Student: The target is a heme-binding protein from Triparma.

Target sequence: MTLLRSALSAINRITSLQTSKNYPPISIHILSPSGHTLASATQDNCPPLLYPKYALSKAKVAVGLGISSRKFSQKYISTSTSPNPAKISQMNNMAMLGDLACFPGGVVVRNSDNEIIAGIGVSGASGDQDEELASAGALEFTNSHNTPSSFGRPLQNWGQGVGNKNKDSLYP

Starting minibinder: SEFSGMSESQLLYRLRLFFMLVQNFPPEDFDSDDKRFYRELISALKKYNNPEADEIEREIDKILK

Co-folded model of the target and the binder:
């Protein structure tokens, strides 16, 4: 499965889950390991000006720093010993420019060898909801990438430490 | 190493992103994991003799010293 096909599959999973959970409308951005856009999508009624940029900024953190945008926020915002309004304003400006985001909703996608194969950013809902959706997309991306066809997925993958491996390699 | 097998452009992208962080956050916000990320990244870039990477390394070392 190509990275692009896996990205499209992840978008389908994310939007399906958003709809079933009745979350606010979202924007999605998925980057390759090089930081290039594999795919992006913005749902109808998602405010179009900033949320696509926030999704991009979250995905950039994931692929570029190898950590979730929540972990990035915890590291540099929540635990800073020298917080000030100018630092906070500057970080928000970076997010609006599509550079970096210090909010939950960006997750790293890793293969079974712990190599980064994509970054997924979601924006439009709450930080926890964005992250839930991005994480579901990351799992779908990995499952789609590891199998030649996901229709009727082979039983040989059944029960293979998915929870433990996913906890250590797929989610921040 | 997480950087093993990455191209020069992939490594430079990450170094530029880390430099952006160093320019925008006080030095005390960078812990041993951050410094290991940086050192491994610079180590992986050395074989390319990239002048931009060398300049960024000098600037980061001034700040994180």
């Amino acid at each position: 499965m190509t990275l692009l096909r896996s990205a499209l599959s992840a978008i389908n999973r994310i939007t399906s889950l958003q709809t079933s959970k009745n979350y606010p409308p979202i924007s999605i951005h998925i980057l390759s390991p090089s930081g290039h856009t594999l795919a992006s999508a913005t749902q109808d009624n998602c405010p179009p000006l900033l949320y696509p940029k926030y999704a991009l900024s979250k995905a950039k953190v994931a692929v570029g720093l190898g950590i979730s945008s929540r972990k990035f926020s915890q590291k540099y915002i929540s635990t800073s010993t020298s917080p000030n309004p100018a630092k906070i304003s500057q970080m928000n400006n970076m997010a609006m420019l599509g550079d970096l985001a210090c909010f939950p909703g960006g997750v790293v996608v890793r293969n079974s060898d712990n190599e980064i194969i994509a970054g997924i950013g979601v924006s439009g809902a709450s930080g926890d909801q964005d992250e839930e959706l991005a994480s579901a997309g990351a799992l779908e991306f990995t499952n789609s990438h590891n199998t030649p066809s996901s229709f009727g997925r082979p039983l040989q993958n059944w029960g293979q430490g998915v929870g433990n491996k996913n906890k250590d390699s797929l989610y921040p | 190493s997480e950087f093993s097998g990455m191209s020069e452009s992939q490594l430079l992208y990450r170094l530029r992103l880390f430099f952006m962080l160093v320019q925008n956050f006080p030095p005390e916000d960078f812990d041993s994991d951050d410094k290991r990320f940086y050192r491994e990244l610079i180590s992986a870039l050395k074989k390319y003799n990239n002048p931009e990477a060398d300049e960024i390394e000098r600037e980061i070392d001034k700040i994180l010293k």

All structures and outcomes here are computed predictions, untested by experiment.

What does Q10->L do in the binder's first helix?

Tutor: It falls far behind the starting design, our template, in the prediction. Q10 rests against target S34 and hydrogen-bonds to it. Leucine cannot make that bond, which may be why the variant has no reliable placement.

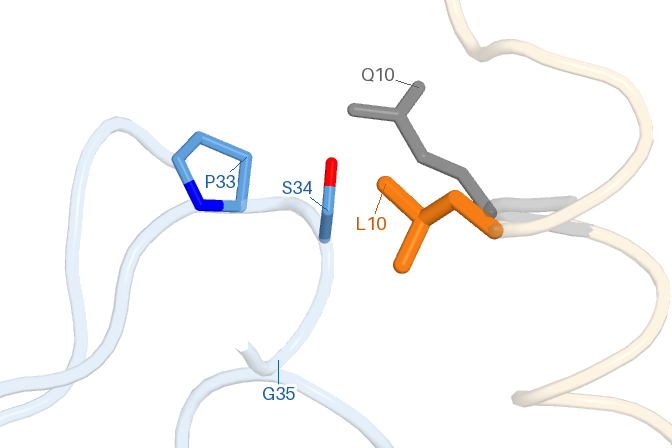
Q10->L overlaid on the template's pose, with the old side chain gray, the new one orange, and target P33, S34 and G35 blue. Each close-up shows one of several predicted models, with close polar atoms joined by dashes; the text goes by what most predictions agree on, which may be fewer bonds.

Student: And D34->E, in the second helix?

Tutor: Predicted binding is reduced. Binder D34 forms a salt bridge with target K75 and a hydrogen bond with target Y76. Glutamate keeps the charge, yet the pose becomes uncertain, suggesting that length matters too.

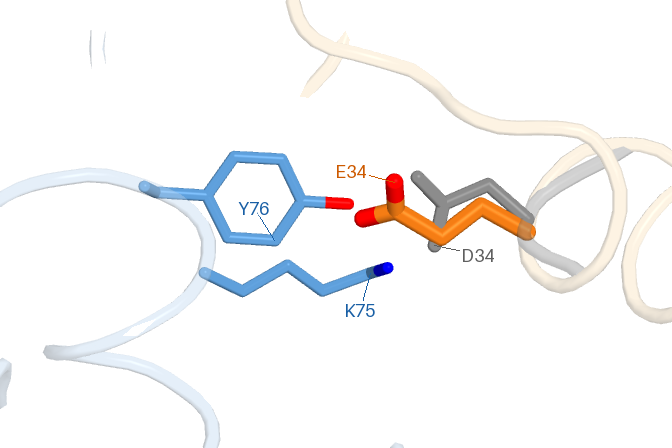
D34->E on the template's pose, near target K75 and Y76.

Student: What about F25->E, in the loop between the helices?

Tutor: It underperforms in silico, with no dependable pose. F25 lies against target Y76, K87 and M91, and a carboxylate probably suits that largely nonpolar packing poorly.

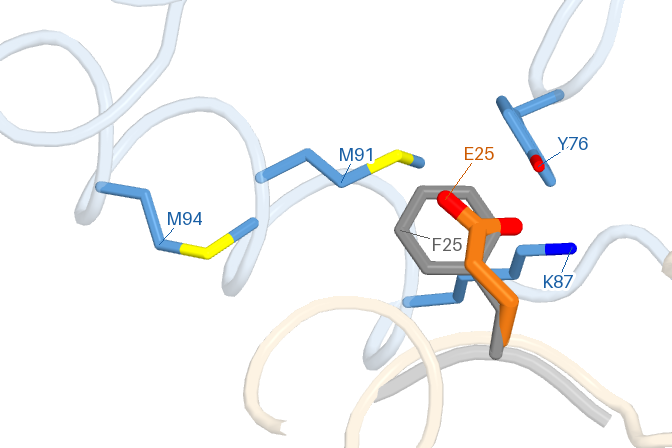
F25->E on the template's pose, near target Y76, K87, M91 and M94.

Student: And E28->Q in the same loop?

Tutor: Predicted binding is essentially unchanged. Neither side chain steadily touches the target. Binder Q10 and Y13 pick up contacts around target P33, S34 and V63, but the template stays.

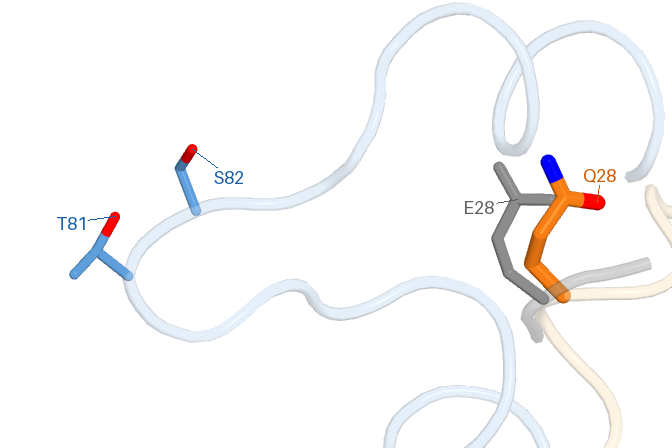
E28->Q near target T81 and S82.

Student: How does N24->W fare, in the first helix?

Tutor: It comes out ahead in the prediction and becomes the template. Asparagine hydrogen-bonds to target Q90; tryptophan lies against Q90 and also reaches target M94, plausibly burying more nonpolar surface. Binder S9, Q10 and Y13 also gain contacts around target P33 and S34.

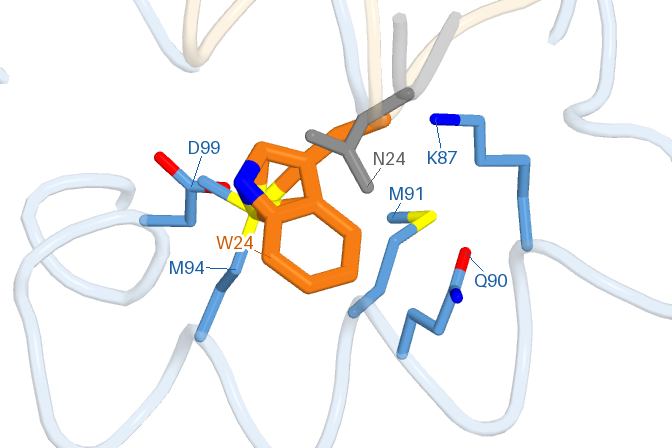
N24->W near target Q90, M91, M94 and D99.

Student: What about Y13->T with Q23->D, both in that helix?

Tutor: The calculation strongly disfavors the pair and cannot place it reliably. Y13 covers target S34, G35, V63 and G64 and hydrogen-bonds to the backbone of K60, while binder Q23 has no steady partner. Losing the ring is the likelier cause, though the swaps are not separated.

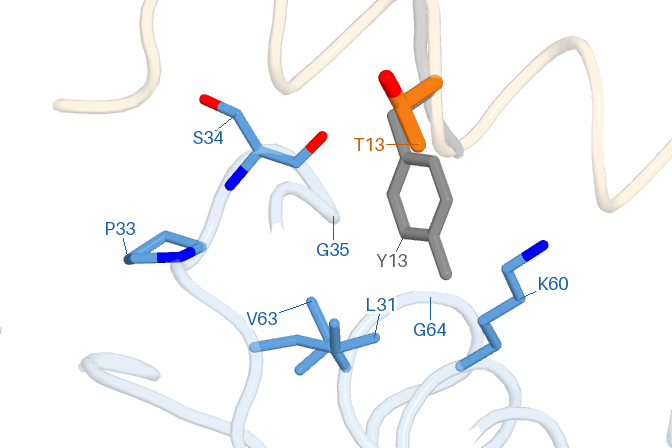
Y13->T on the template's pose, near target S34, G35, K60, V63 and G64.

Student: And F37->Y, in the second helix?

Tutor: Predicted binding drops sharply, and the pose is uncertain. F37 leans on target L65, and the added hydroxyl may be hard to accommodate in a nonpolar spot.

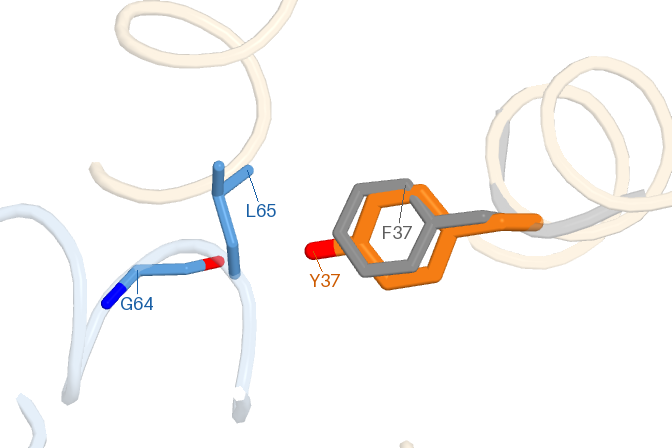
F37->Y on the template's pose, near target G64 and L65.

Student: What happens with S9->Y and D34->I, one in each helix?

Tutor: They underperform by a wide margin in silico, leaving no trustworthy pose. S9 hydrogen-bonds to target S34, and binder D34 engages target K75 and Y76. Tyrosine may be too bulky, and isoleucine cannot replace aspartate's polar bonds; either could be responsible.

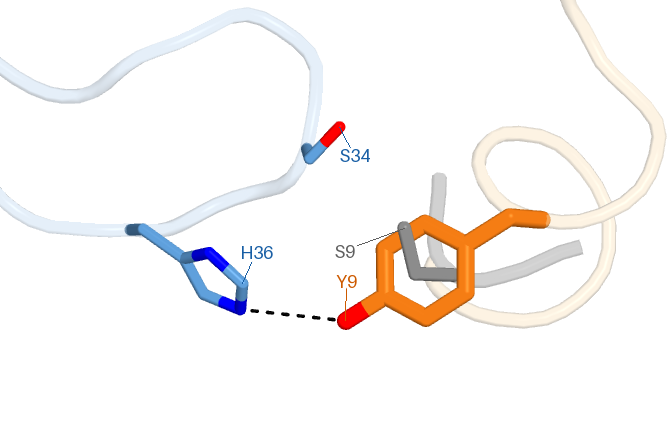
S9->Y near target S34 and H36.

Student: And P26->G in the loop, with F37->L?

Tutor: This variant lands far behind in the prediction, its placement unresolved. P26 only grazes target S82, but glycine could loosen the loop, while leucine may fit target L65 less well than F37 does. Their effects cannot be separated.

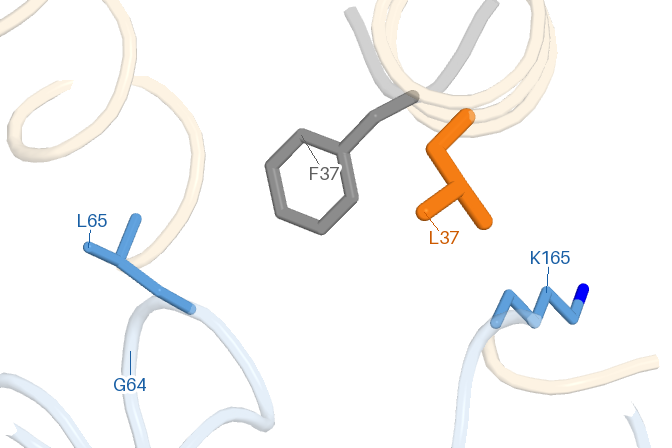
F37->L near target G64, L65 and K165.

Student: What does E28->S do?

Tutor: It comes out level in the prediction, so the template stays. Glutamate merely brushes target T81 and serine has no lasting contact, consistent with a peripheral position.

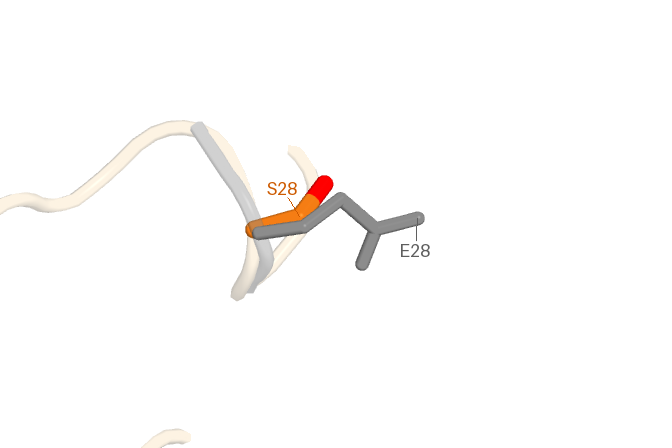
E28->S, with no target residue close enough to draw.

Student: How about R14->I with L17->I, in the first helix?

Tutor: Predicted binding is greatly reduced, and no clear pose emerges. R14 hydrogen-bonds to the target backbone at P33 and V63, and binder L17 touches target K60, G64 and L65. Isoleucine cannot make arginine's side-chain bonds, a plausible cause that this pair does not isolate.

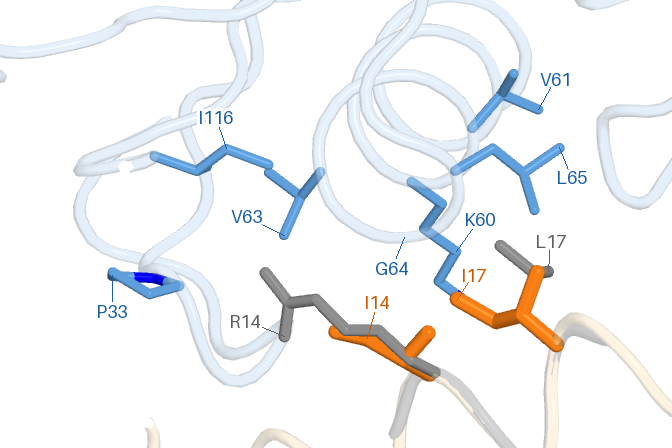
R14->I and L17->I on the template's pose, near target P33, K60, V63, G64 and L65.

Student: And Y13->N with W24->F?

Tutor: The pair is heavily disfavored by the calculation, with no settled pose. Asparagine removes the ring lying over target S34, G35, V63 and G64, and phenylalanine offers less surface to target Q90 and M94. Either loss could matter.

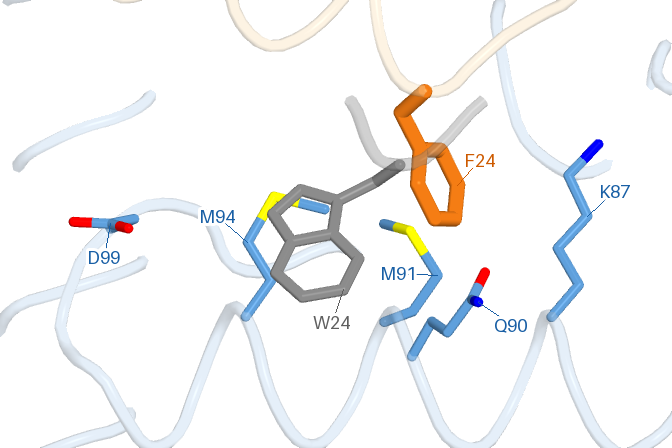
W24->F near target Q90, M91, M94 and D99.

Student: What about Y13->F?

Tutor: It outperforms the template by a large margin in silico and is carried forward. The ring still covers target S34, G35, V63 and G64, but the hydrogen bond to the K60 backbone is gone. Perhaps that bond does not repay the cost of stripping water from the hydroxyl.

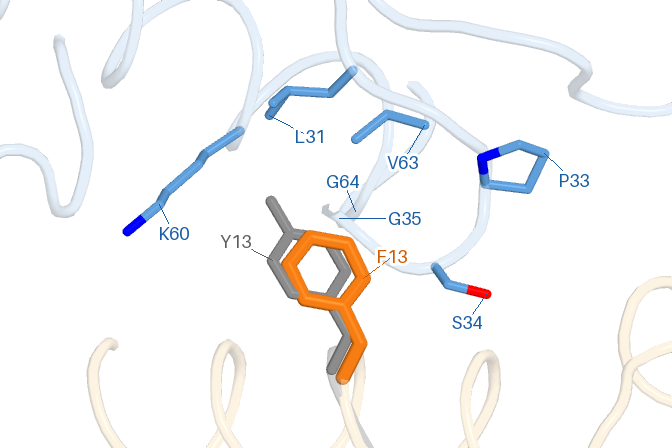
Y13->F near target S34, G35, K60, V63 and G64.

Student: And M6->K, in the binder's opening loop?

Tutor: The calculation shows no real preference, so M6 stays. Unlike methionine, lysine reaches the target, forming a salt bridge with its E115. Meanwhile binder R14 trades its bonds to the backbone of target P33 and V63 for G64, so gains and losses may cancel.

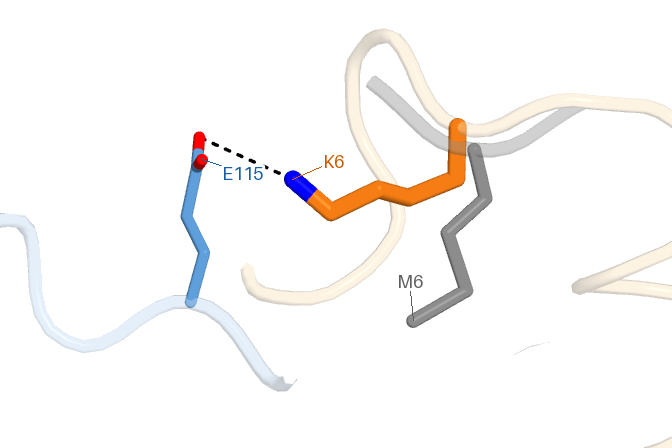
M6->K near target E115.

Student: What does F25->L do?

Tutor: Predicted binding is about the same, and F25 stays. In this template the ring nestles among target F72, Y76, I77 and M94, whereas leucine keeps only Y76. The contacts do not explain why that costs so little.

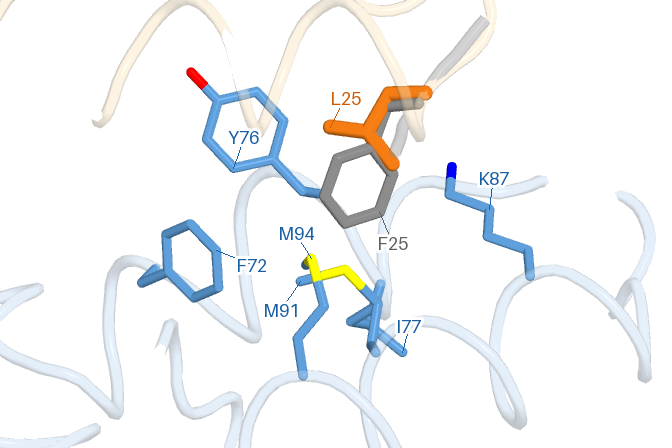
F25->L near target F72, Y76, I77 and M94.

Student: And E2->K, in the opening loop, with F25->A?

Tutor: That comes out behind in the prediction. E2 only skims target R110 and I116, and lysine finds no steady partner. Alanine gives up most of F25's packing, and binder S9, W24 and F30 also lose contacts. The missing ring is the likelier cause, though it is not isolated.

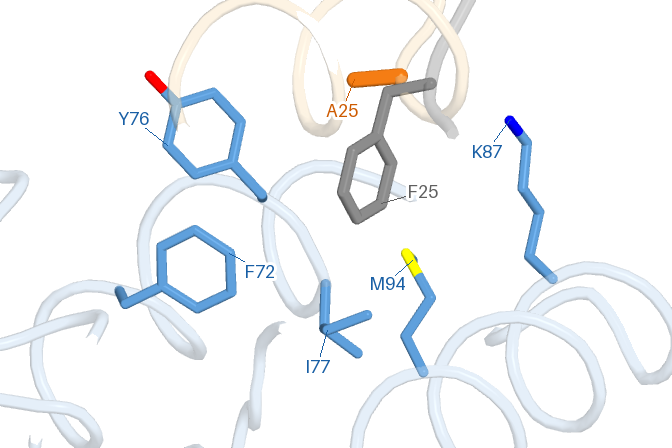
F25->A near target F72, Y76, I77 and M94.

Student: How does L17->I fare with the loop swap D29->V?

Tutor: Predicted binding is improved, and both swaps enter the template. I17 keeps target G64 and L65 and exchanges L100 for K60. Binder V29 gives up a salt bridge with target K87 and just brushes Y76. Elsewhere, binder W24 gains a hydrogen bond to target D99, and binder L21 takes over from F37 against target L65. Neither swap earns the credit alone, but I17's acceptance here points to R14->I as the earlier problem.

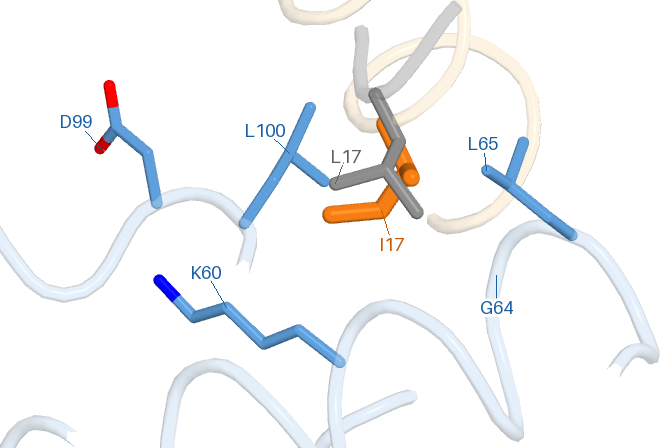
L17->I near target K60, G64, L65 and L100.

Student: What about E40->D, in the second helix?

Tutor: It roughly ties with the template in silico and is not kept. Neither acid holds a contact with the target, so the shorter reach probably matters little.

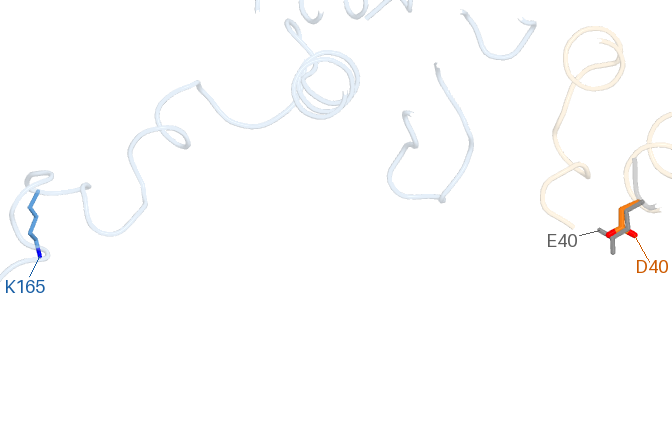
E40->D near target K165.

Student: And F13->V?

Tutor: The calculation strongly disfavors it. F13 spans target S34, G35, K60, V63 and G64, while valine reaches only S34, and binder Q10 loses its own packing there. Valine appears too small to cover this patch.

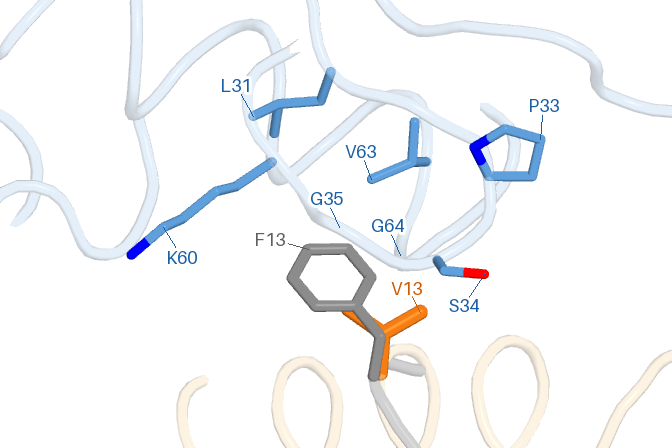
F13->V near target S34, G35, K60, V63 and G64.

Student: Which design is best overall?

Tutor: The one carrying Y13->F, L17->I, N24->W and D29->V. It comes out far ahead of the start, with a confidently predicted interface.

Its sequence is: SEFSGMSESQLLFRLRIFFMLVQWFPPEVFDSDDKRFYRELISALKKYNNPEADEIEREIDKILK

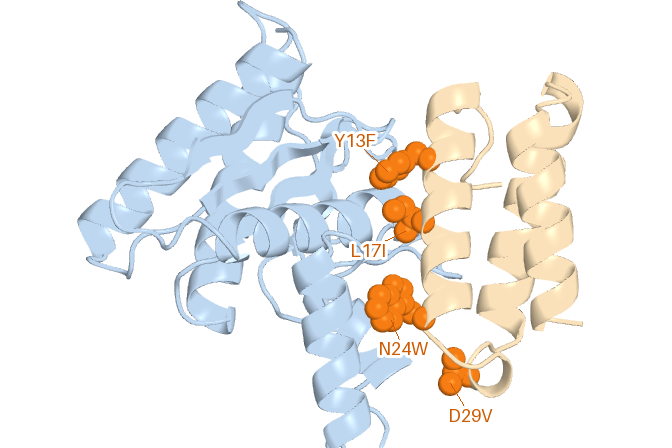
The final complex, with the target pale blue, the binder pale orange, and side chains that differ from the start as orange spheres.

Student: So what does this target want from a binder?

Tutor: The predictions favor a nonpolar face on the first helix and the loop after it. Binder position 13 does best with phenylalanine, a ring without a hydroxyl, over target S34, G35, K60, V63 and G64. Position 24 favors tryptophan against target Q90, N93, M94 and L97. Between them, binder I17 and L21 cover target L65. Position 25 prefers a sizable hydrophobic side chain, phenylalanine or leucine, beside target Y76.

Around that face, the predictions favor keeping the polar residues: binder S9 and Q10 at target S34, binder R14 at the backbone of target P33, and binder D34 at target K75 and Y76. The evidence for S9 and R14 comes only from paired swaps. Binder D31 also pairs with target K75, though, like L21, it is never varied.

The calculation disfavors small residues at binder position 13, leucine at 10, glutamate at 25 or 34, and tyrosine at 37. The swaps tried at 6, 28 and 40 make little predicted difference, even when one adds a salt bridge.